An aspartate sits on a helix of a GntR family transcriptional regulator from Bacillota, offering a negative charge beside a patch of strands rich in hydrophobic side chains. This surface is our target, and the binder is a 117-residue nanobody.

Target sequence: MFTIDVMSRVPVYEQLIKQVEDQVLKGIMKEGDKMPSVRSLSMELSTNPNTIQKAYMELDRRGILVSVPGKGSFISAEALKIVGNQSKEKLSDLKEIVRKLAYAGVSKSEITDMIEEVYKRI

Starting nanobody: QVQLQESGGGLVQAGGSLRLSCAASGSITDDTYMGWYRQAPGKQRELVAVIRRTVTLYADSVKGRFTISRDNAKNTVYLQMDSLRPEDTAVYYCNAWEYTPDWEQYWGQGTQVTVSS

This is the structural model for those sequences.
Amino acid sequence: MFTIDVMSRVPVYEQLIKQVEDQVLKGIMKEGDKMPSVRSLSMELSTNPNTIQKAYMELDRRGILVSVPGKGSFISAEALKIVGNQSKEKLSDLKEIVRKLAYAGVSKSEITDMIEEVYKRI
Amino acid sequence: QVQLQESGGGLVQAGGSLRLSCAASGSITDDTYMGWYRQAPGKQRELVAVIRRTVTLYADSVKGRFTISRDNAKNTVYLQMDSLRPEDTAVYYCNAWEYTPDWEQYWGQGTQVTVSS
Repeated sequence: MFTIDVMSRVPVYEQLIKQVEDQVLKGIMKEGDKMPSVRSLSMELSTNPNTIQKAYMELDRRGILVSVPGKGSFISAEALKIVGNQSKEKLSDLKEIVRKLAYAGVSKSEITDMIEEVYKRI
Repeated sequence: QVQLQESGGGLVQAGGSLRLSCAASGSITDDTYMGWYRQAPGKQRELVAVIRRTVTLYADSVKGRFTISRDNAKNTVYLQMDSLRPEDTAVYYCNAWEYTPDWEQYWGQGTQVTVSS
């Protein structure tokens, strides 16, 4: 379900957050699905429980998880909408990147070709 | 600390509707979960629905029939119960907590919902 890249400059807890968000976006994790316990996931990934807890607390703060005493943490009904809105905010980042590439002389057709290639592989 | 007062319970025929309210007072923040549990005679207390801000979770048995909502101005959470069935008969408890290491929970006294055939 989850993997850790110890060579990445991205902190482990952020790697976990992004994997959860990605699985929600792709429909692999759905509303009401139960997350592994902090202890269980810590053992599976050989990762400090505090790191797992940090990831779960941040996902809870974002509203992607709902945390219920004695039952654990679950994918919220709003998780897909929340993650989808985060993805749409990346359109602003994309506009800025495209603007910088245009100033550097990258043609519109080069960018459009790249976009078509990406969509073909989806 | 946190005091919870339920209202809106009663007797209703199957297929009918009820709206439960839970007024909260005390140390409530935007990060406080509020929700509903229910307990039928001889059964364990079970989760019905929870809300924090606009984020929700429902038990499978009530999805599509029950809607939880929150009025932050009144510190009140509501449970709209539609298409009621006799198996929904239970004492409904309001509950509040925060996701912290201590998991401190607060409970109301409960309100009876009875659904007749």

Every complex here is a computed model, and every binding outcome is a prediction drawn from those models, not a measurement. Numbering runs sequentially along each chain, without an antibody scheme.

In the starting model, that aspartate, target D60, meets the nanobody's Y33, R52 and Y99. Nanobody L47 and L57 cover the hydrophobic strand residues, while CDR3 lies over target S67, V68 and P69. Each mutant is built from the best design so far, the working design, and compared with it.

The first mutant, Y33W, is predicted to be a far worse binder than the working design. In CDR1, Y33 hydrogen bonds to target D60 and the backbone of S67, and rests against D60 and V66. With tryptophan, the model finds no reliable placement for the nanobody. The larger double ring probably cannot meet those polar partners in the same space.

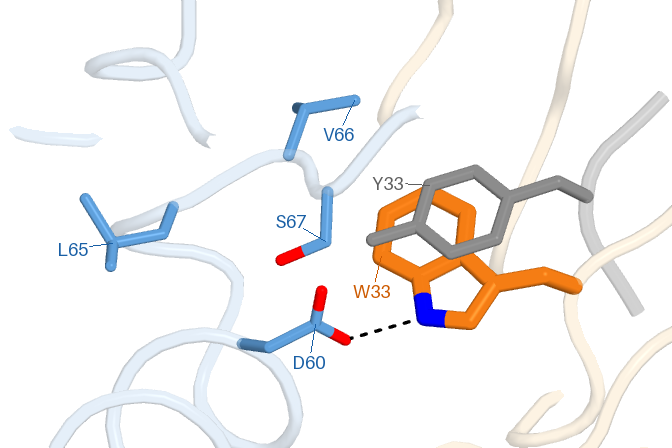
Y33W, with the old side chain in gray, the new one in orange, and target D60, L65, V66 and S67 in blue. These views use one predicted model apiece and draw its polar contacts as dashes; the text goes by what most predictions agree on, which may be fewer bonds.

With T54R, the modelled complex holds about as tightly as the working design's. This CDR2 threonine only grazes target E78, and arginine does the same. Opposite charges could attract, but no salt bridge appears, and the replacement is not kept.

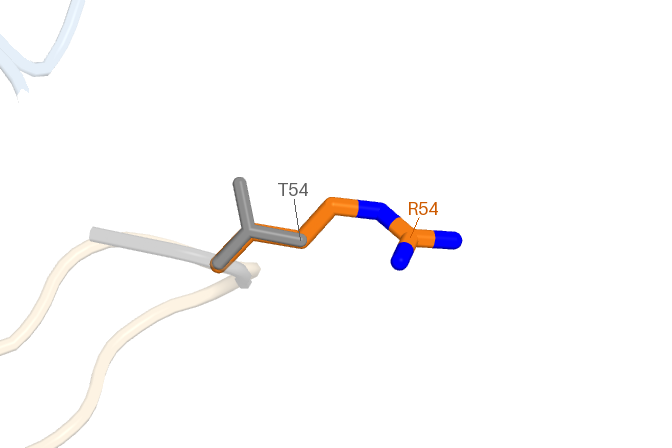
T54R, with no target residue near enough to be drawn.

V50E is expected to lose a great deal of affinity. The CDR2 valine lightly brushes target V66, and with glutamate the binding arrangement becomes uncertain. A charge beside a hydrophobic strand would likely shed water without gaining a partner in return.

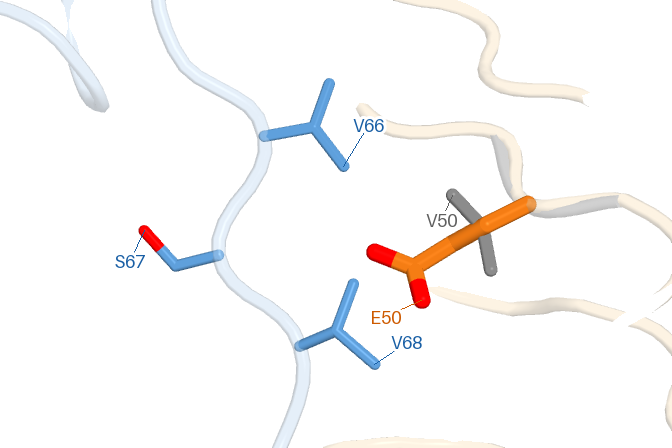
V50E, laid onto the earlier design's pose, with target V66, S67 and V68.

Y33Q engages the target far less strongly than the working design in the prediction. No dependable complex emerges to replace the one in which tyrosine reaches target D60, V66 and S67. Glutamine can hydrogen bond, so polarity alone seems insufficient, and a ring of suitable size may matter too.

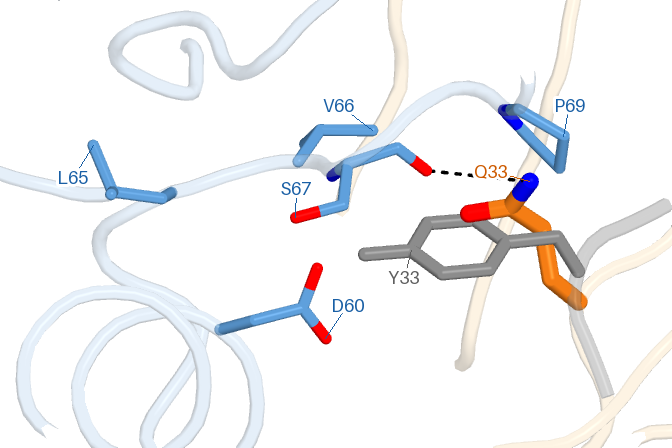
Y33Q beside target D60, L65, V66, S67 and P69.

T100P is computed to be a better binder and becomes the working design. The CDR3 threonine has no lasting contact with the target, whereas proline settles against M57 on its helix. Elsewhere, nanobody R52 loses its packing against D60, and Y99 loses a hydrogen bond to target Q53. The new nonpolar contact, perhaps helped by a stiffer loop, appears to outweigh those losses.

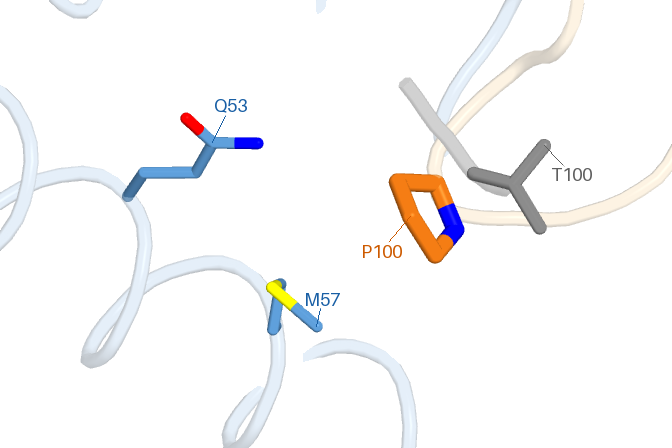
T100P with target Q53 and M57.

The L57R complex is predicted to bind far less tightly. In CDR2, L57 nestles against target V66 and F74, and arginine leaves the nanobody without a convincing fit. Its charged tip is probably a poor match for that greasy surface.

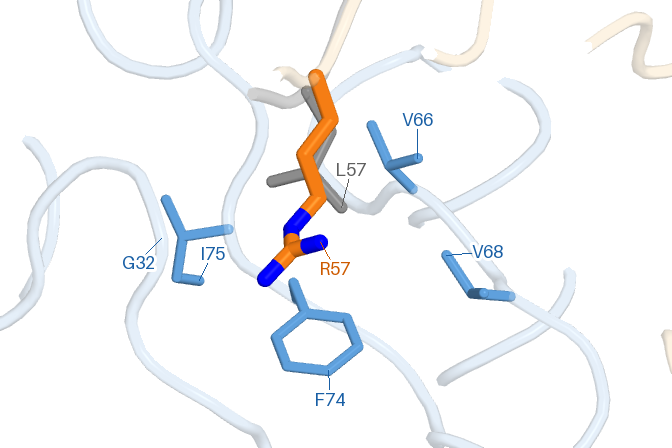
L57R among target G32, V66, V68, F74 and I75.

W97S brings a large loss of predicted affinity. The CDR3 tryptophan hydrogen bonds to the backbone of target S67 and covers V68 and P69. With serine, the model cannot settle on a complex, plausibly because so short a side chain neither reaches that backbone nor covers the surface around it.

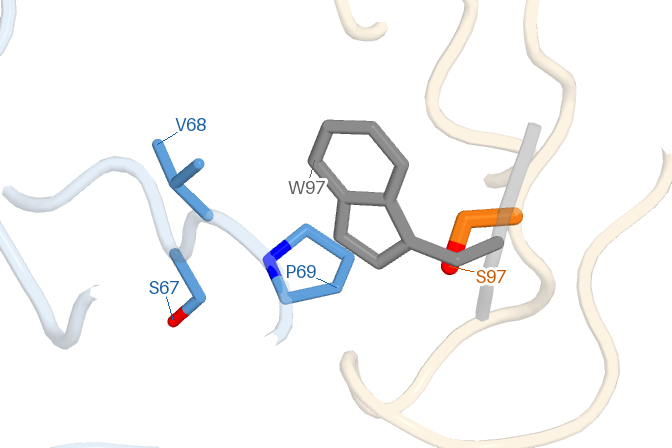
W97S facing target S67, V68 and P69.

Q105G is modelled to engage the target about as strongly as the working design. Glycine gives up this CDR3 position's contact with target P69, but nanobody P101 now lies against S67, V68 and P69, which may compensate. The working design keeps Q105.

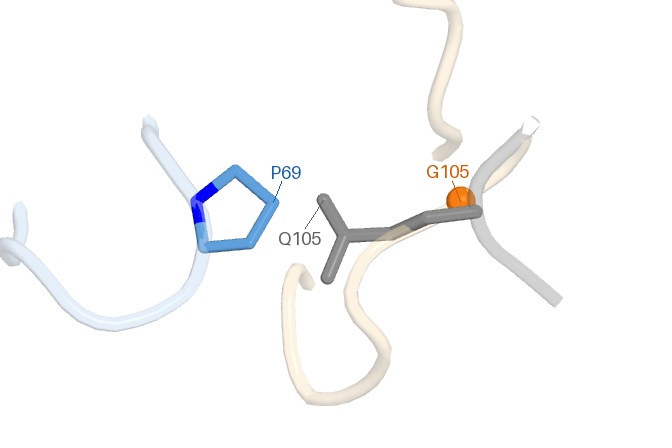
Q105G next to target P69.

Y99F is predicted to be about as good a binder as the working design. The CDR3 tyrosine hydrogen bonds to the backbone of target M57 and touches M57, D60 and S67. Phenylalanine, lacking the hydroxyl, retains only the D60 contact. Nanobody R52 gains a hydrogen bond to the backbone of target R61, while Y33 loses its bond to S67. The hydroxyl seems dispensable, though Y99 stays.

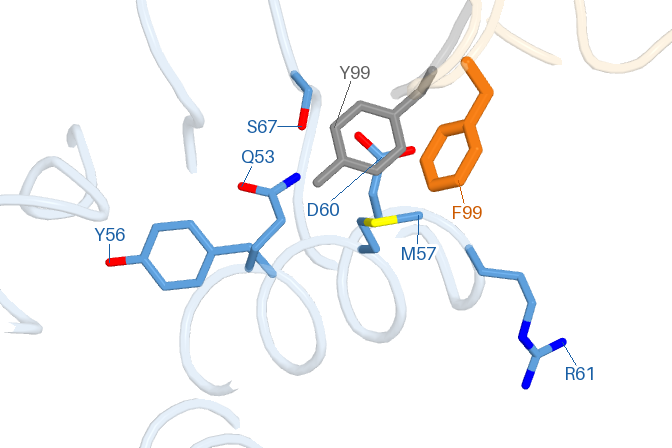
Y99F with target Q53, Y56, M57, D60, R61 and S67.

With Y33I, the computed complex binds far less tightly, and its geometry is unreliable. Isoleucine's side chain cannot make tyrosine's hydrogen bonds to target D60 and S67, which suggests that hydrophobic bulk alone does not serve here either.

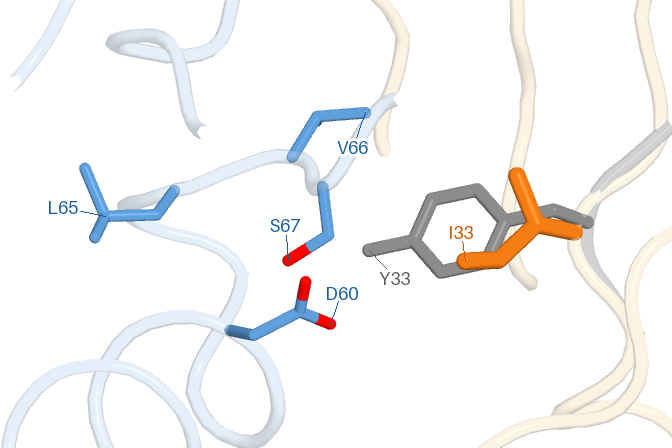
Y33I beside target D60, L65, V66 and S67.

L57M is expected to lose affinity. Methionine still lies against target V66 and F74, and the nanobody even gains packing between Y33 and target S67 and a hydrogen bond from Y99 to target Q53. The contacts do not explain the loss, although branched leucine may fit more snugly than flexible methionine.

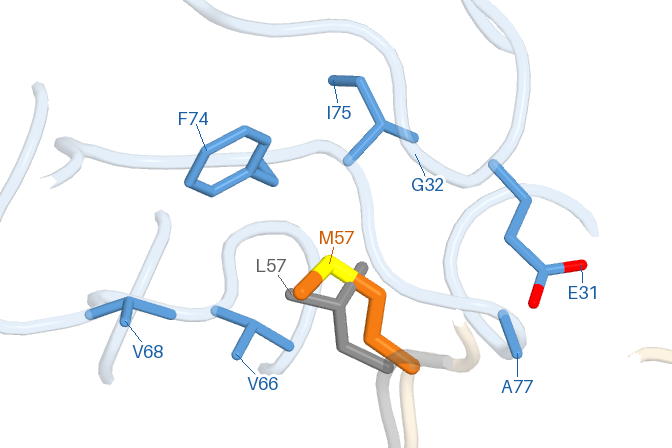
L57M among target E31, G32, V66, V68, F74, I75 and A77.

Y99P engages the target about as strongly as the working design, by prediction. Proline abandons tyrosine's contacts with target M57 and S67 and only skims D60. Neighbours may take up the slack: nanobody P100 now presses against D60 and S67, and Y33 against S67. The replacement is not carried forward.

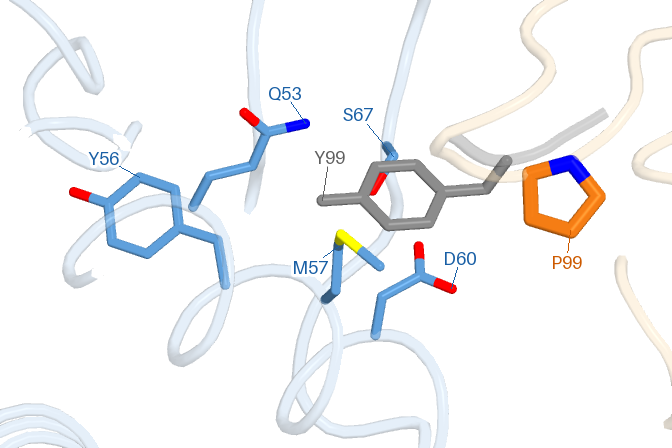
Y99P with target Q53, Y56, M57, D60 and S67.

R52N is computed to be a far worse binder. The CDR2 arginine forms a salt bridge with target D60 and hydrogen bonds to its backbone. Asparagine, shorter and neutral, makes no persistent contact, and nanobody Y33 also loses its bond to the S67 backbone. Reach and positive charge probably both count here.

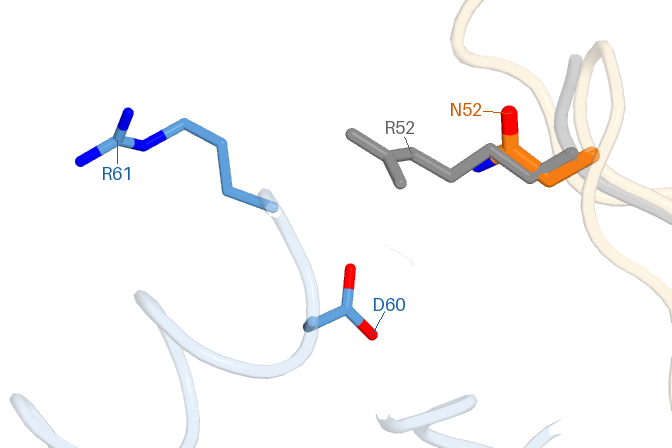
R52N facing target D60 and R61.

The V55A complex is predicted to bind more tightly, so A55 joins P100 in the working design. Both valine and alanine at this CDR2 position sit against target G63. Nanobody Y33 gains packing against target S67, and Y99 regains its bond to Q53, but those same gains accompany L57M and so are not a sufficient explanation. A smaller side chain may simply sit more comfortably against the target's loop.

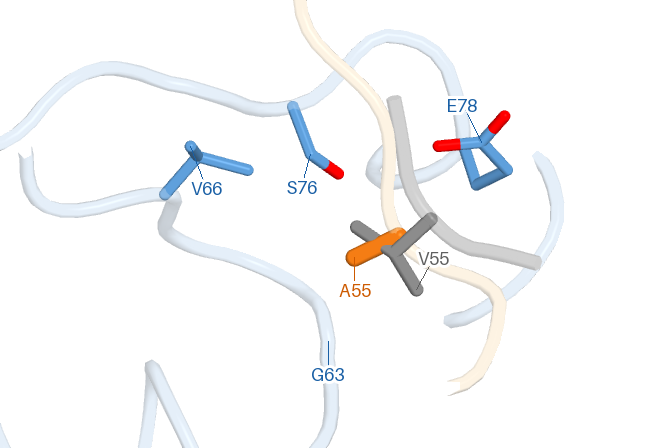
V55A near target G63, V66, S76 and E78.

Y33H + T54A + W97Y gains predicted affinity, and all three replacements enter the working design. H33 keeps the hydrogen bond to target D60 while giving up tyrosine's other contacts. A54, like threonine, just grazes target E78. Y97 preserves the bond to the S67 backbone and the contact with P69, and leans on S67 in place of V68.

Elsewhere in this mutant, framework L47 reaches target K71, and nanobody R52 adds packing and a backbone hydrogen bond with target R61. No single replacement can take the credit. Still, histidine offers a compact ring that can hydrogen bond, a combination that tryptophan, glutamine and isoleucine each lack, and that may be why it is accommodated.

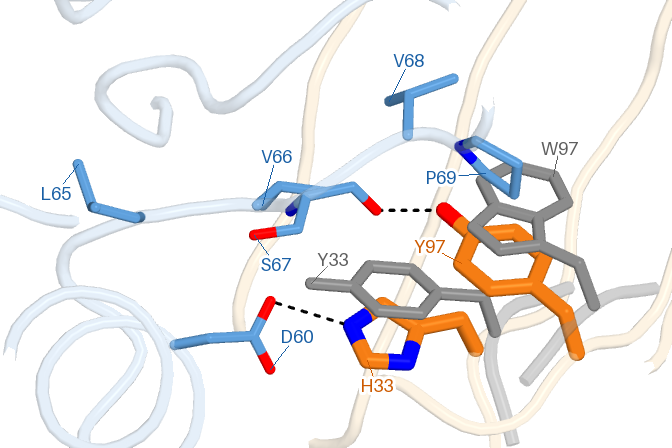
Y33H + W97Y with target D60, L65, V66, S67, V68 and P69.

M34L + Y99L + W103L is modelled to engage the target about as strongly as the working design, and is not kept. Position 34 in CDR1 has no regular contact with the target either way. L99 holds on to target D60 and S67 but loses M57, L103 in CDR3 loses tryptophan's contacts with S67, V68 and P69, and nanobody L47 lets go of K71. Those contacts may contribute little, though effects within the trio could cancel.

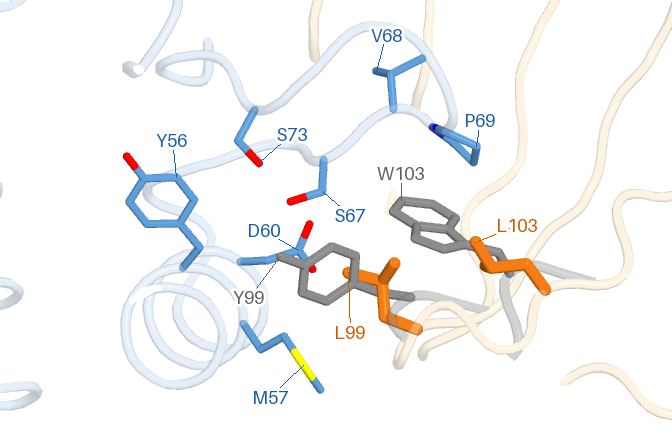
Y99L + W103L with target Y56, M57, D60, S67, V68, P69 and S73.

V50Y is predicted to be a far worse binder. By now nanobody V50 rests against target V66. Tyrosine contacts V68 instead, and framework L47 loses both V68 and K71. The big ring seems to crowd its neighbour off the target.

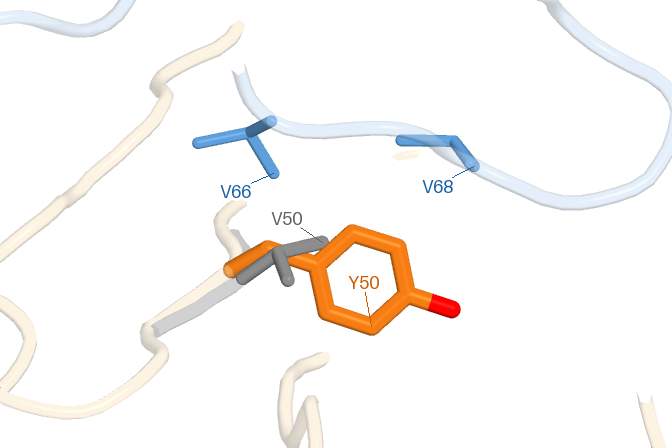
V50Y beside target V66 and V68.

The best design overall carries Y33H + T54A + V55A + W97Y + T100P. It is predicted to bind far better than the starting nanobody, and its interface is modelled with confidence.

Final nanobody: QVQLQESGGGLVQAGGSLRLSCAASGSITDDTHMGWYRQAPGKQRELVAVIRRAATLYADSVKGRFTISRDNAKNTVYLQMDSLRPEDTAVYYCNAYEYPPDWEQYWGQGTQVTVSS

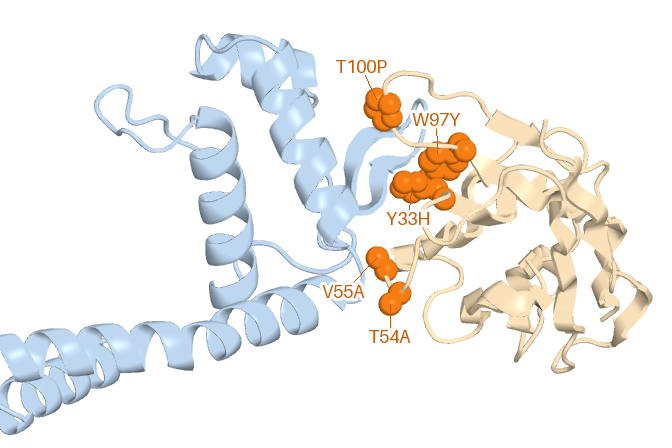
The whole final complex, with the target in pale blue, the nanobody in pale orange, and side chains that differ from the start as orange spheres.

The predictions favor a binder that meets target D60 with two side chains: a long, positive arginine at 52 and a single ring that can hydrogen bond, histidine or tyrosine, at 33. They also favor an aromatic hydrogen bond donor at 97, tyrosine or tryptophan, to reach the target's S67 backbone and cover P69. Over the hydrophobic strands, they prefer leucine at 57 and a small nonpolar valine at 50. Nanobody L47 covers target V68 and K71, and T56 hydrogen bonds to A77 and E78, though neither is tested by replacement.

Smaller predicted gains come from alanine at 55 against target G63 and proline at 100 in CDR3, while nanobody positions 54, 99 and 105, and perhaps 103, look tolerant. The things to avoid, by these models, are charge at 50 or 57, bulk at 50, a short side chain at 52 or 97, and an oversized ring or no ring at all at 33.